Design review of a minibinder against a DOMON-like domain protein

The target was the DOMON-like domain-containing protein from Desulfobulbaceae bacterium A2.

Target sequence: MQAAGRQCCSLVPWPGSVLPPDLSVTCQLVRDGVTFSLRYRLAGELAGLALPEALARPERRDGLWQESCFEFFVKPAGGSGYWEGNISPAGHWNLYYFSDYRLGMCQETAVMPPVVRQERQARSLLLEVGFSFERLLTPVTPCCLALSAVVRTTAGQTSYWALNHPASQPDFHHRQGFIFSL

Starting binder sequence: KLSKLELEKIFLKAFLEFPEEYEFDPDNIREQAKEILKKYKKKHKDVKDVEFDEEAIEAFEMYIRHFLR

The two are predicted to dock like this:
């Protein structure tokens, strides 16, 4: 997997998750300068999943991970800090900054609302998002990224999806999960 | 009195140290947070004189809720 161009990857569910048959989560990730564009695809039997419909006016919100939520993490070279981006199926979003592994959490203020586009079909949900880091990075700042998702069922069950699961419990912030160099 | 960041460092260490498999009950996370901080304070001399008042316990509860993935 290379940092340049369009990359497609599959997210892996936490082992032993209770899942509908044939559910998969994939993502395409592209960096253009200071903009990170992600295309998540949730595919399979969607009927039992908690996937709110797209909204005309989505908002910035805390706590999106408590429901179905697509996530990415950006860690620039040369420091301990990183960002966590969250996007709900409805289009709600947030961007948090951490000064070190799970420390110093705050809402990032130097960001404009992202453009979010959703397309739902009988057996797939496509969610596309572009985040500009114009005030936070330079176009040449090297970054490592991690990708993840939280998928909830209407029965209240939760599965945790990530590029890998390096710890003994779900941990989307784990340093070994930042495997995309861009 | 500890800064926010110093308190968060304690929270992180305490969360990771006890227990290996967390089954946090959403209705009982505050009491679980109290128990974890009590155990941590008992085992760690650098924080033996730190007072974890109700505000600190609430902050740890919220920290745990963010950490659970």
């Amino acid at each position: 997997m290379q940092a340049a161009g369009r990359q497609c990857c599959s997210l892996v569910p936490w082992p032993g998750s209770v899942l509908p048959p044939d559910l998969s989560v994939t993502c395409q990730l592209v960096r253009d300068g200071v903009t990170f564009s992600l295309r998540y695809r949730l595919a399979g039997e969607l009927a039992g999943l908690a996937l709110p419909e797209a909204l005309a006016r989505p908002e910035r919100r805390d706590g999106l991970w408590q429901e179905s939520c697509f996530e990415f993490f950006v860690k620039p070279a040369g420091g301990s800090g990183y960002w966590e981006g969250n996007i709900s199926p409805a289009g709600h979003w947030n961007l948090y900054y951490f000064s070190d592994y799970r420390l110093g959490m705050c809402q990032e203020t130097a960001v404009m609302p992202p453009v979010v586009r959703q397309e739902r079909q009988a057996r797939s949900l496509l969610l596309e998002v572009g985040f500009s880091f114009e005030r936070l990075l330079t176009p040449v700042t090297p970054c490592c990224l991690a990708l993840s998702a939280v998928v909830r069922t209407t029965a209240g069950q939760t599965s945790y999806w990530a590029l890998n699961h390096p710890a003994s419990q779900p941990d989307f912030h784990h340093r070994q999960g930042f495997i995309f160099s861009l | 009195k500890l800064s926010k960041l110093e308190l968060e460092k304690i929270f992180l260490k305490a969360f990771l140290e006890f227990p290996e498999e967390y089954e946090f009950d959403p209705d009982n996370i505050r009491e679980q947070a109290k128990e974890i901080l009590k155990k941590y304070k008992k085992k760690h001399k650098d924080v033996k004189d730190v007072e974890f008042d109700e505000e600190a316990i609430e902050a740890f509860e919220m920290y745990i809720r963010h950490f659970l993935r």

Every structure and binding effect described here was computed, not measured.

The first step swapped Y to M at position 63, in the binder's third helix, and predicted engagement with the target stayed about level. Tyrosine had hydrogen-bonded to the backbone of target R102, whereas methionine only grazed R102 and L103. That bond therefore seemed dispensable. The starting design remained the current lead.

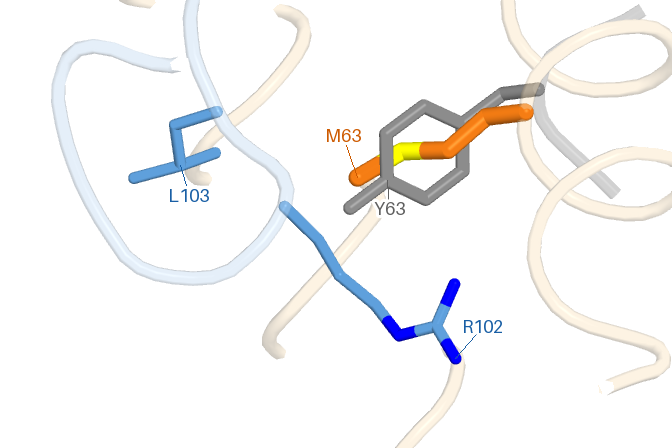
Y to M at binder position 63, with the old side chain in gray, the new one in orange, and target R102 and L103 in blue. Only one of the repeated predictions is pictured each time, with dashes for its possible hydrogen bonds; the text follows the consensus of the predictions, so the two can differ.

The next step paired K to E at position 9 with L to T at position 12, in the first helix. Relative to the current lead, the predicted interaction was far weaker. Binder K9 had rested against target L103, and binder L12 against target Y101 and L103, but the variant could not be placed reliably. Lost nonpolar contact was a plausible cause, though neither swap could be blamed alone. Both were dropped.

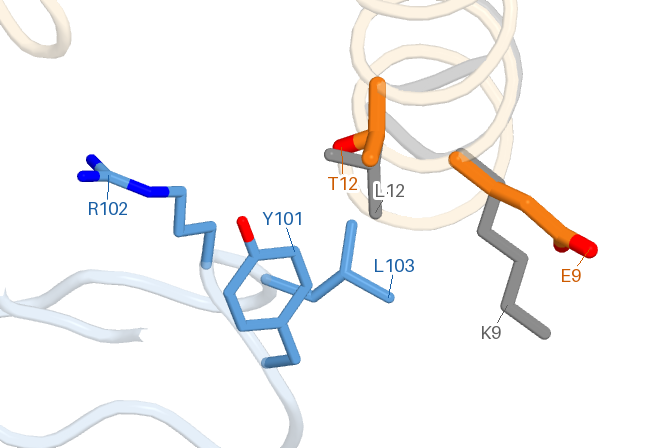
K to E at position 9 and L to T at position 12, overlaid on the earlier pose beside target Y101, R102 and L103.

Y to L at position 22, in a loop, came with F to W at position 67, in the third helix, and predicted affinity was essentially flat. Leucine gave up a faint contact with target Q169. Tryptophan lay against target Y101 and R102, as phenylalanine had, and its backbone bonded to R102. Gains elsewhere, with target Y160 and V150, brought no net benefit, and neither swap was kept.

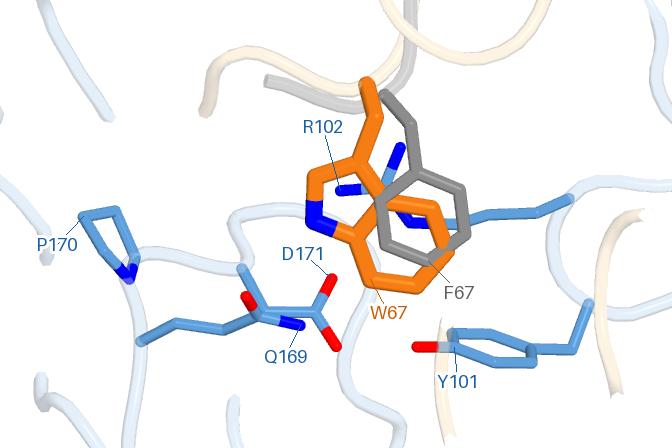
F to W at position 67, with target Y101, R102 and Q169.

Swapping R to L at position 69, the binder's terminal residue, gave a far poorer predicted binder. Arginine had nestled against target W65, Y160 and F172 and formed salt bridges with target E71 and E84. With leucine, no dependable binding arrangement emerged, suggesting that this aromatic site also needed a partner for its acids. Arginine stayed.

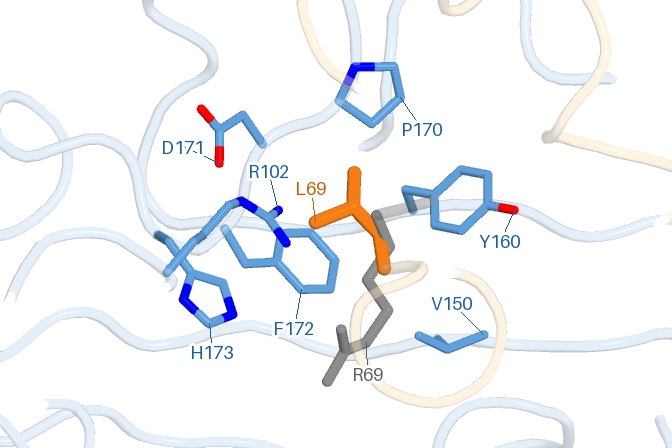
R to L at position 69, with target R102, Y160 and F172.

With L to Y at position 5, in the first helix, the binder's modelled hold was about unchanged. Leucine had skimmed target S99, L103 and G104, while tyrosine made fuller contact with the latter two. The added surface apparently counted for little, and the current lead stood.

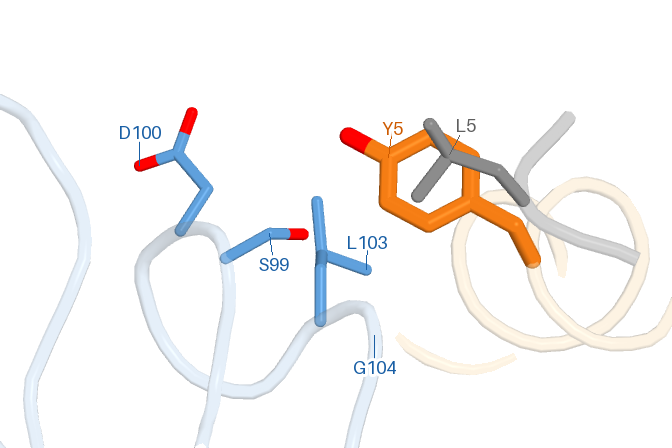
L to Y at position 5, with target S99, L103 and G104.

Weaker binding was computed for R to I at position 69. Isoleucine could not reproduce arginine's salt bridges to target E71 and E84, and the variant's placement was uncertain. As with leucine, hydrophobic bulk seemed no substitute for a long, positively charged side chain, and the swap was rejected.

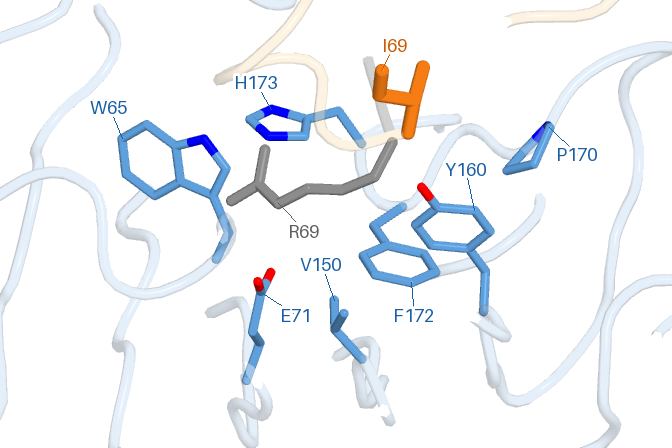
R to I at position 69, with target W65, E71, Y160 and F172.

After L to F at position 12, predicted engagement faded sharply. Leucine had fitted against target Y101 and L103, whereas the phenylalanine variant found no convincing position on the target. Both side chains are nonpolar, so size or shape was the likelier problem. Leucine was retained.

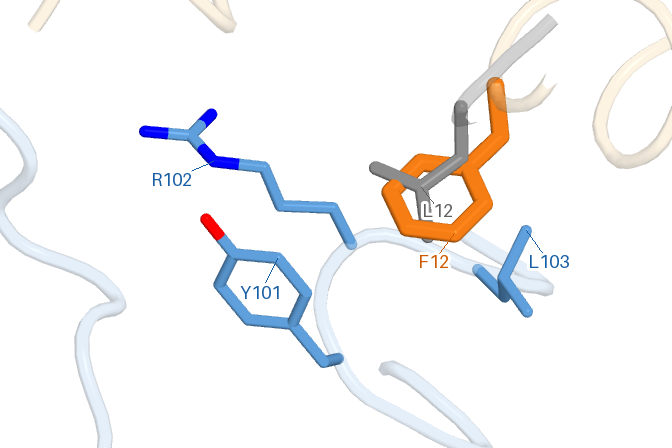
L to F at position 12, with target Y101, R102 and L103.

Relative to the current lead, E to Q at position 20 made the predicted interaction neither stronger nor weaker. Neither side chain kept a consistent target contact from this first-helix position. Contacts appeared elsewhere, including binder P19 with target Q169, but removing the charge seemed to matter little and the swap was left behind.

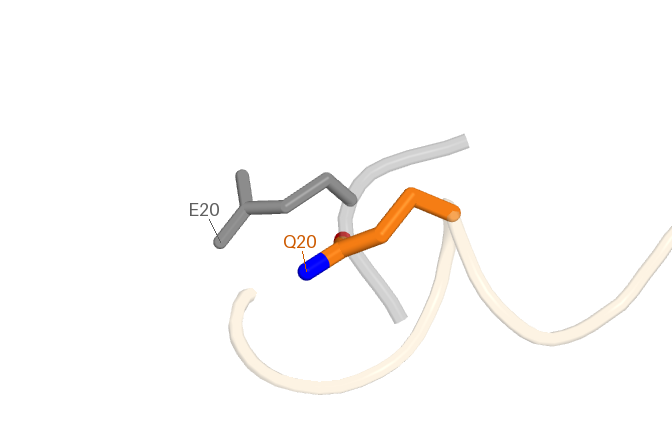
E to Q at position 20, with no target residue near enough to draw.

For M to K at position 62, in the third helix, predicted affinity went up. Methionine had made no lasting target contact, while lysine just reached target D62, perhaps adding an attraction between opposite charges. Binder L12, R65 and H66 also gained contacts with target R102, W65 and Y96, respectively. Binder R69 lost both its backbone bond to target R102 and its closeness to that like charge. This variant became the current lead.

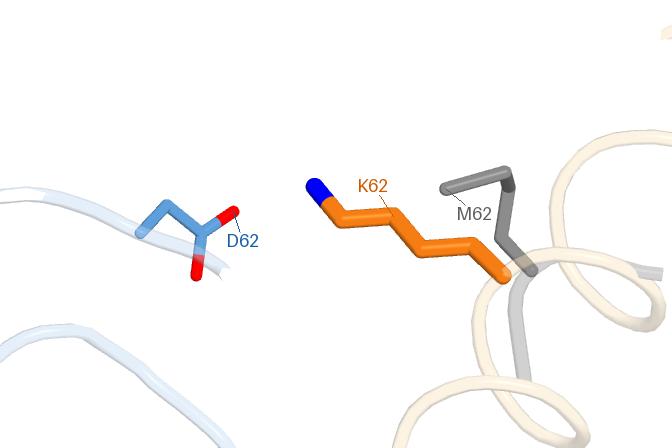
M to K at position 62, with target D62.

Combining P to K at position 19 with H to N at position 44 gave a better predicted binder than the current lead. In the first helix, proline had only brushed target Q169, whereas lysine lay along it and formed a hydrogen bond. Loop position 44 had no stable target contact before or after. Binder R69 regained its backbone bond to target R102, while the recent gains at binder L12, R65 and H66 disappeared. The swaps were not tested separately, and both entered the current lead.

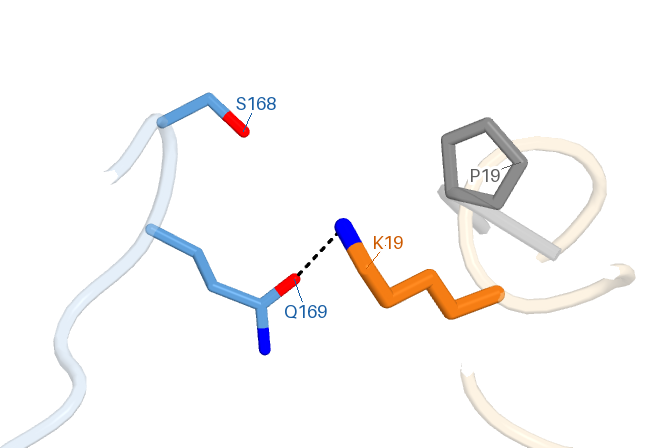
P to K at position 19, with target S168 and Q169.

With F to Y at position 67, the modelled hold loosened. Tyrosine preserved the contacts with target R102 but replaced packing against target Y101 with a hydrogen bond. Since tryptophan had been tolerated in a paired swap, the hydroxyl, which is costly to remove from water, seemed a likelier problem than bulk. Phenylalanine stayed.

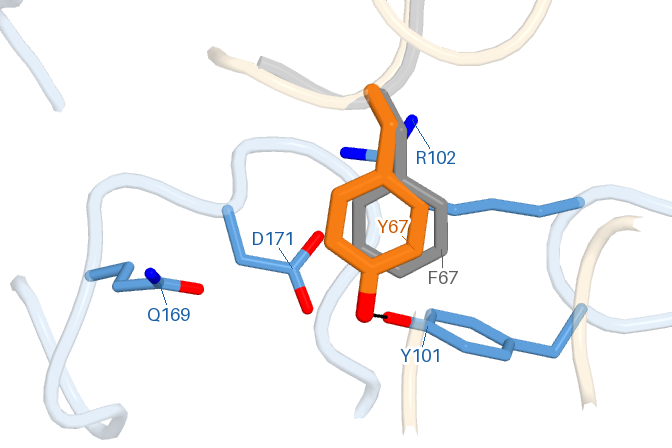
F to Y at position 67, with target Y101 and R102.

Weaker binding was computed for F to G at position 15, in the first helix. A marginal contact with target Q169 vanished, as did hydrogen bonds from binder K4 to the target M105 backbone and from binder K19 to target Q169. Binder F67 also lost its packing against target Y101. Flexible glycine may have unsettled the helix, and it was not adopted.

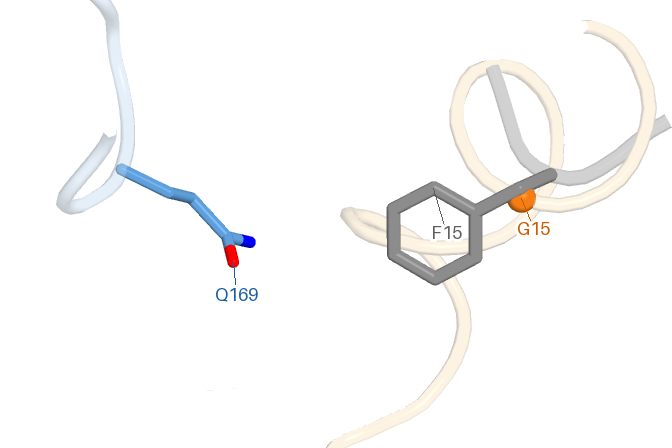
F to G at position 15, with target Q169.

After F to L at position 15, predicted engagement intensified. Leucine also gave up the light touch on target Q169, and binder F67 again lost its packing against target Y101, so the contacts did not explain the gain. Leucine favors helices far more than glycine and somewhat more than phenylalanine, which might account for both results here. This variant became the current lead.

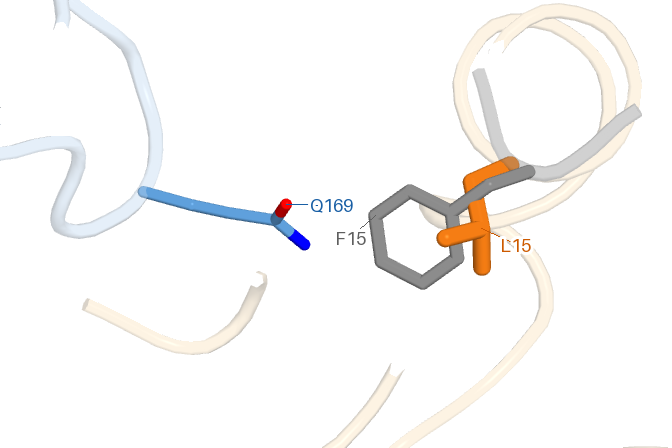
F to L at position 15, with target Q169.

Relative to that lead, E to K at position 8 made the predicted interaction far weaker. From the first helix, glutamate had hydrogen-bonded to the backbone of target G104, while the lysine variant had no trustworthy placement. Lysine's side chain cannot accept a hydrogen bond and carries the opposite charge, and either difference could have mattered. The swap was discarded.

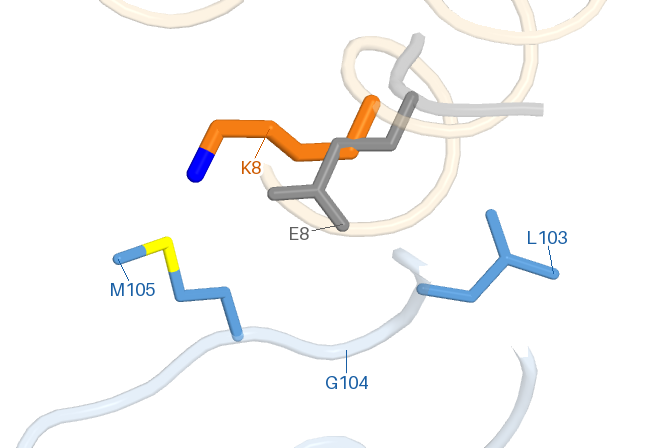
E to K at position 8, with target L103, G104 and M105.

For L to Y at position 12, predicted affinity fell steeply. Tyrosine still sat against target Y101 and L103, but binder L5 and K9 both lost their packing on L103. The larger ring may have propped the helix away from the target loop, consistent with the phenylalanine result. The current lead was kept.

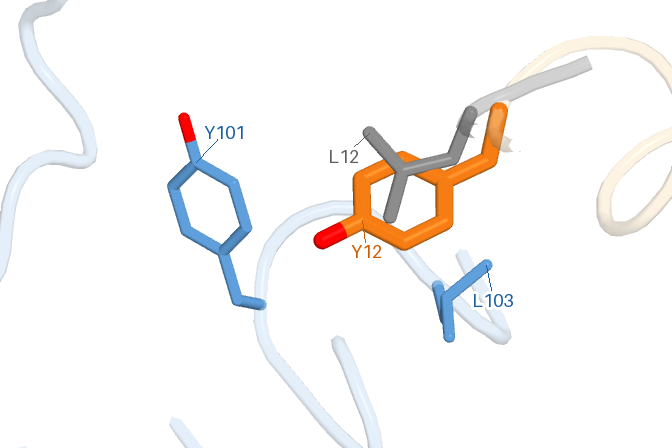
L to Y at position 12, with target Y101 and L103.

Swapping L to A at position 68, in the third helix, gave a poorer predicted binder. Both residues made only glancing contact with target Y160 and P170, but neighboring binder F67 lost its backbone hydrogen bond to target R102. Leucine may have helped position the end of the helix, and it stayed.

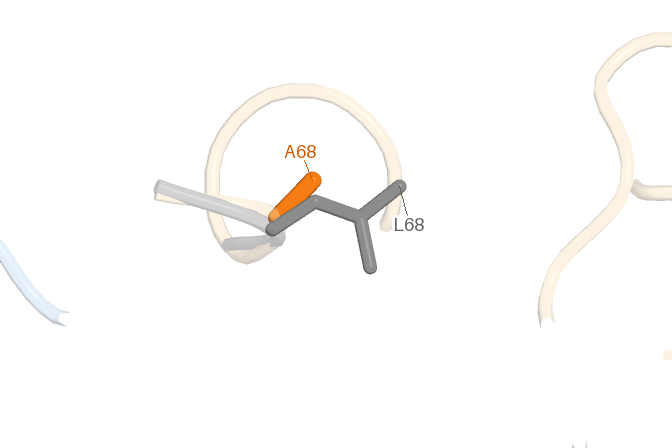
L to A at position 68, with no target residue drawn.

The best design overall carried F to L at position 15, P to K at position 19, H to N at position 44 and M to K at position 62. It was predicted to bind far better than the start, with a confidently modelled interface.

Final binder sequence: KLSKLELEKIFLKALLEFKEEYEFDPDNIREQAKEILKKYKKKNKDVKDVEFDEEAIEAFEKYIRHFLR

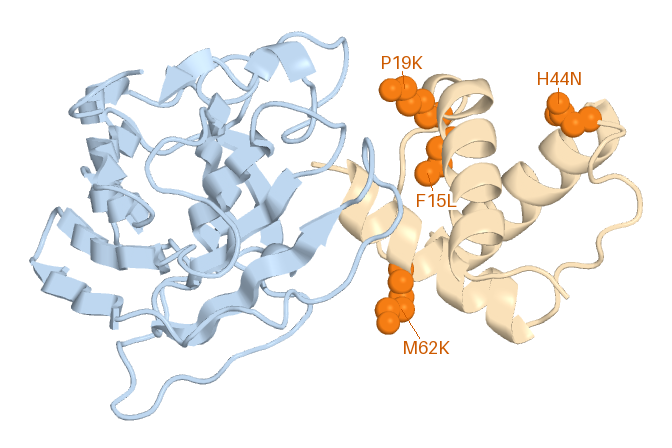
The final complex, with the target in pale blue, the binder in pale orange and the side chains changed from the start as orange spheres.

The predictions favored a binder anchored by arginine at position 69, meeting target E71 and E84 among aromatic residues; leucine at 12, against target Y101 and L103; and glutamate at 8, bonding to the target G104 backbone. Binder H66, never varied, also contacted target W65, E84, F98, R102, M105 and H173. Around these, the predictions favored lysine at 62 near target D62, leucine at 15 and 68, phenylalanine over tyrosine at 67, and lysine at 19 together with asparagine at 44. Binder positions 5, 20 and 63 tolerated the swaps tried. The choices to avoid, by the same predictions, were leucine or isoleucine at 69, aromatic rings at 12, lysine at 8, glycine at 15, alanine at 68, and glutamate at 9 combined with threonine at 12.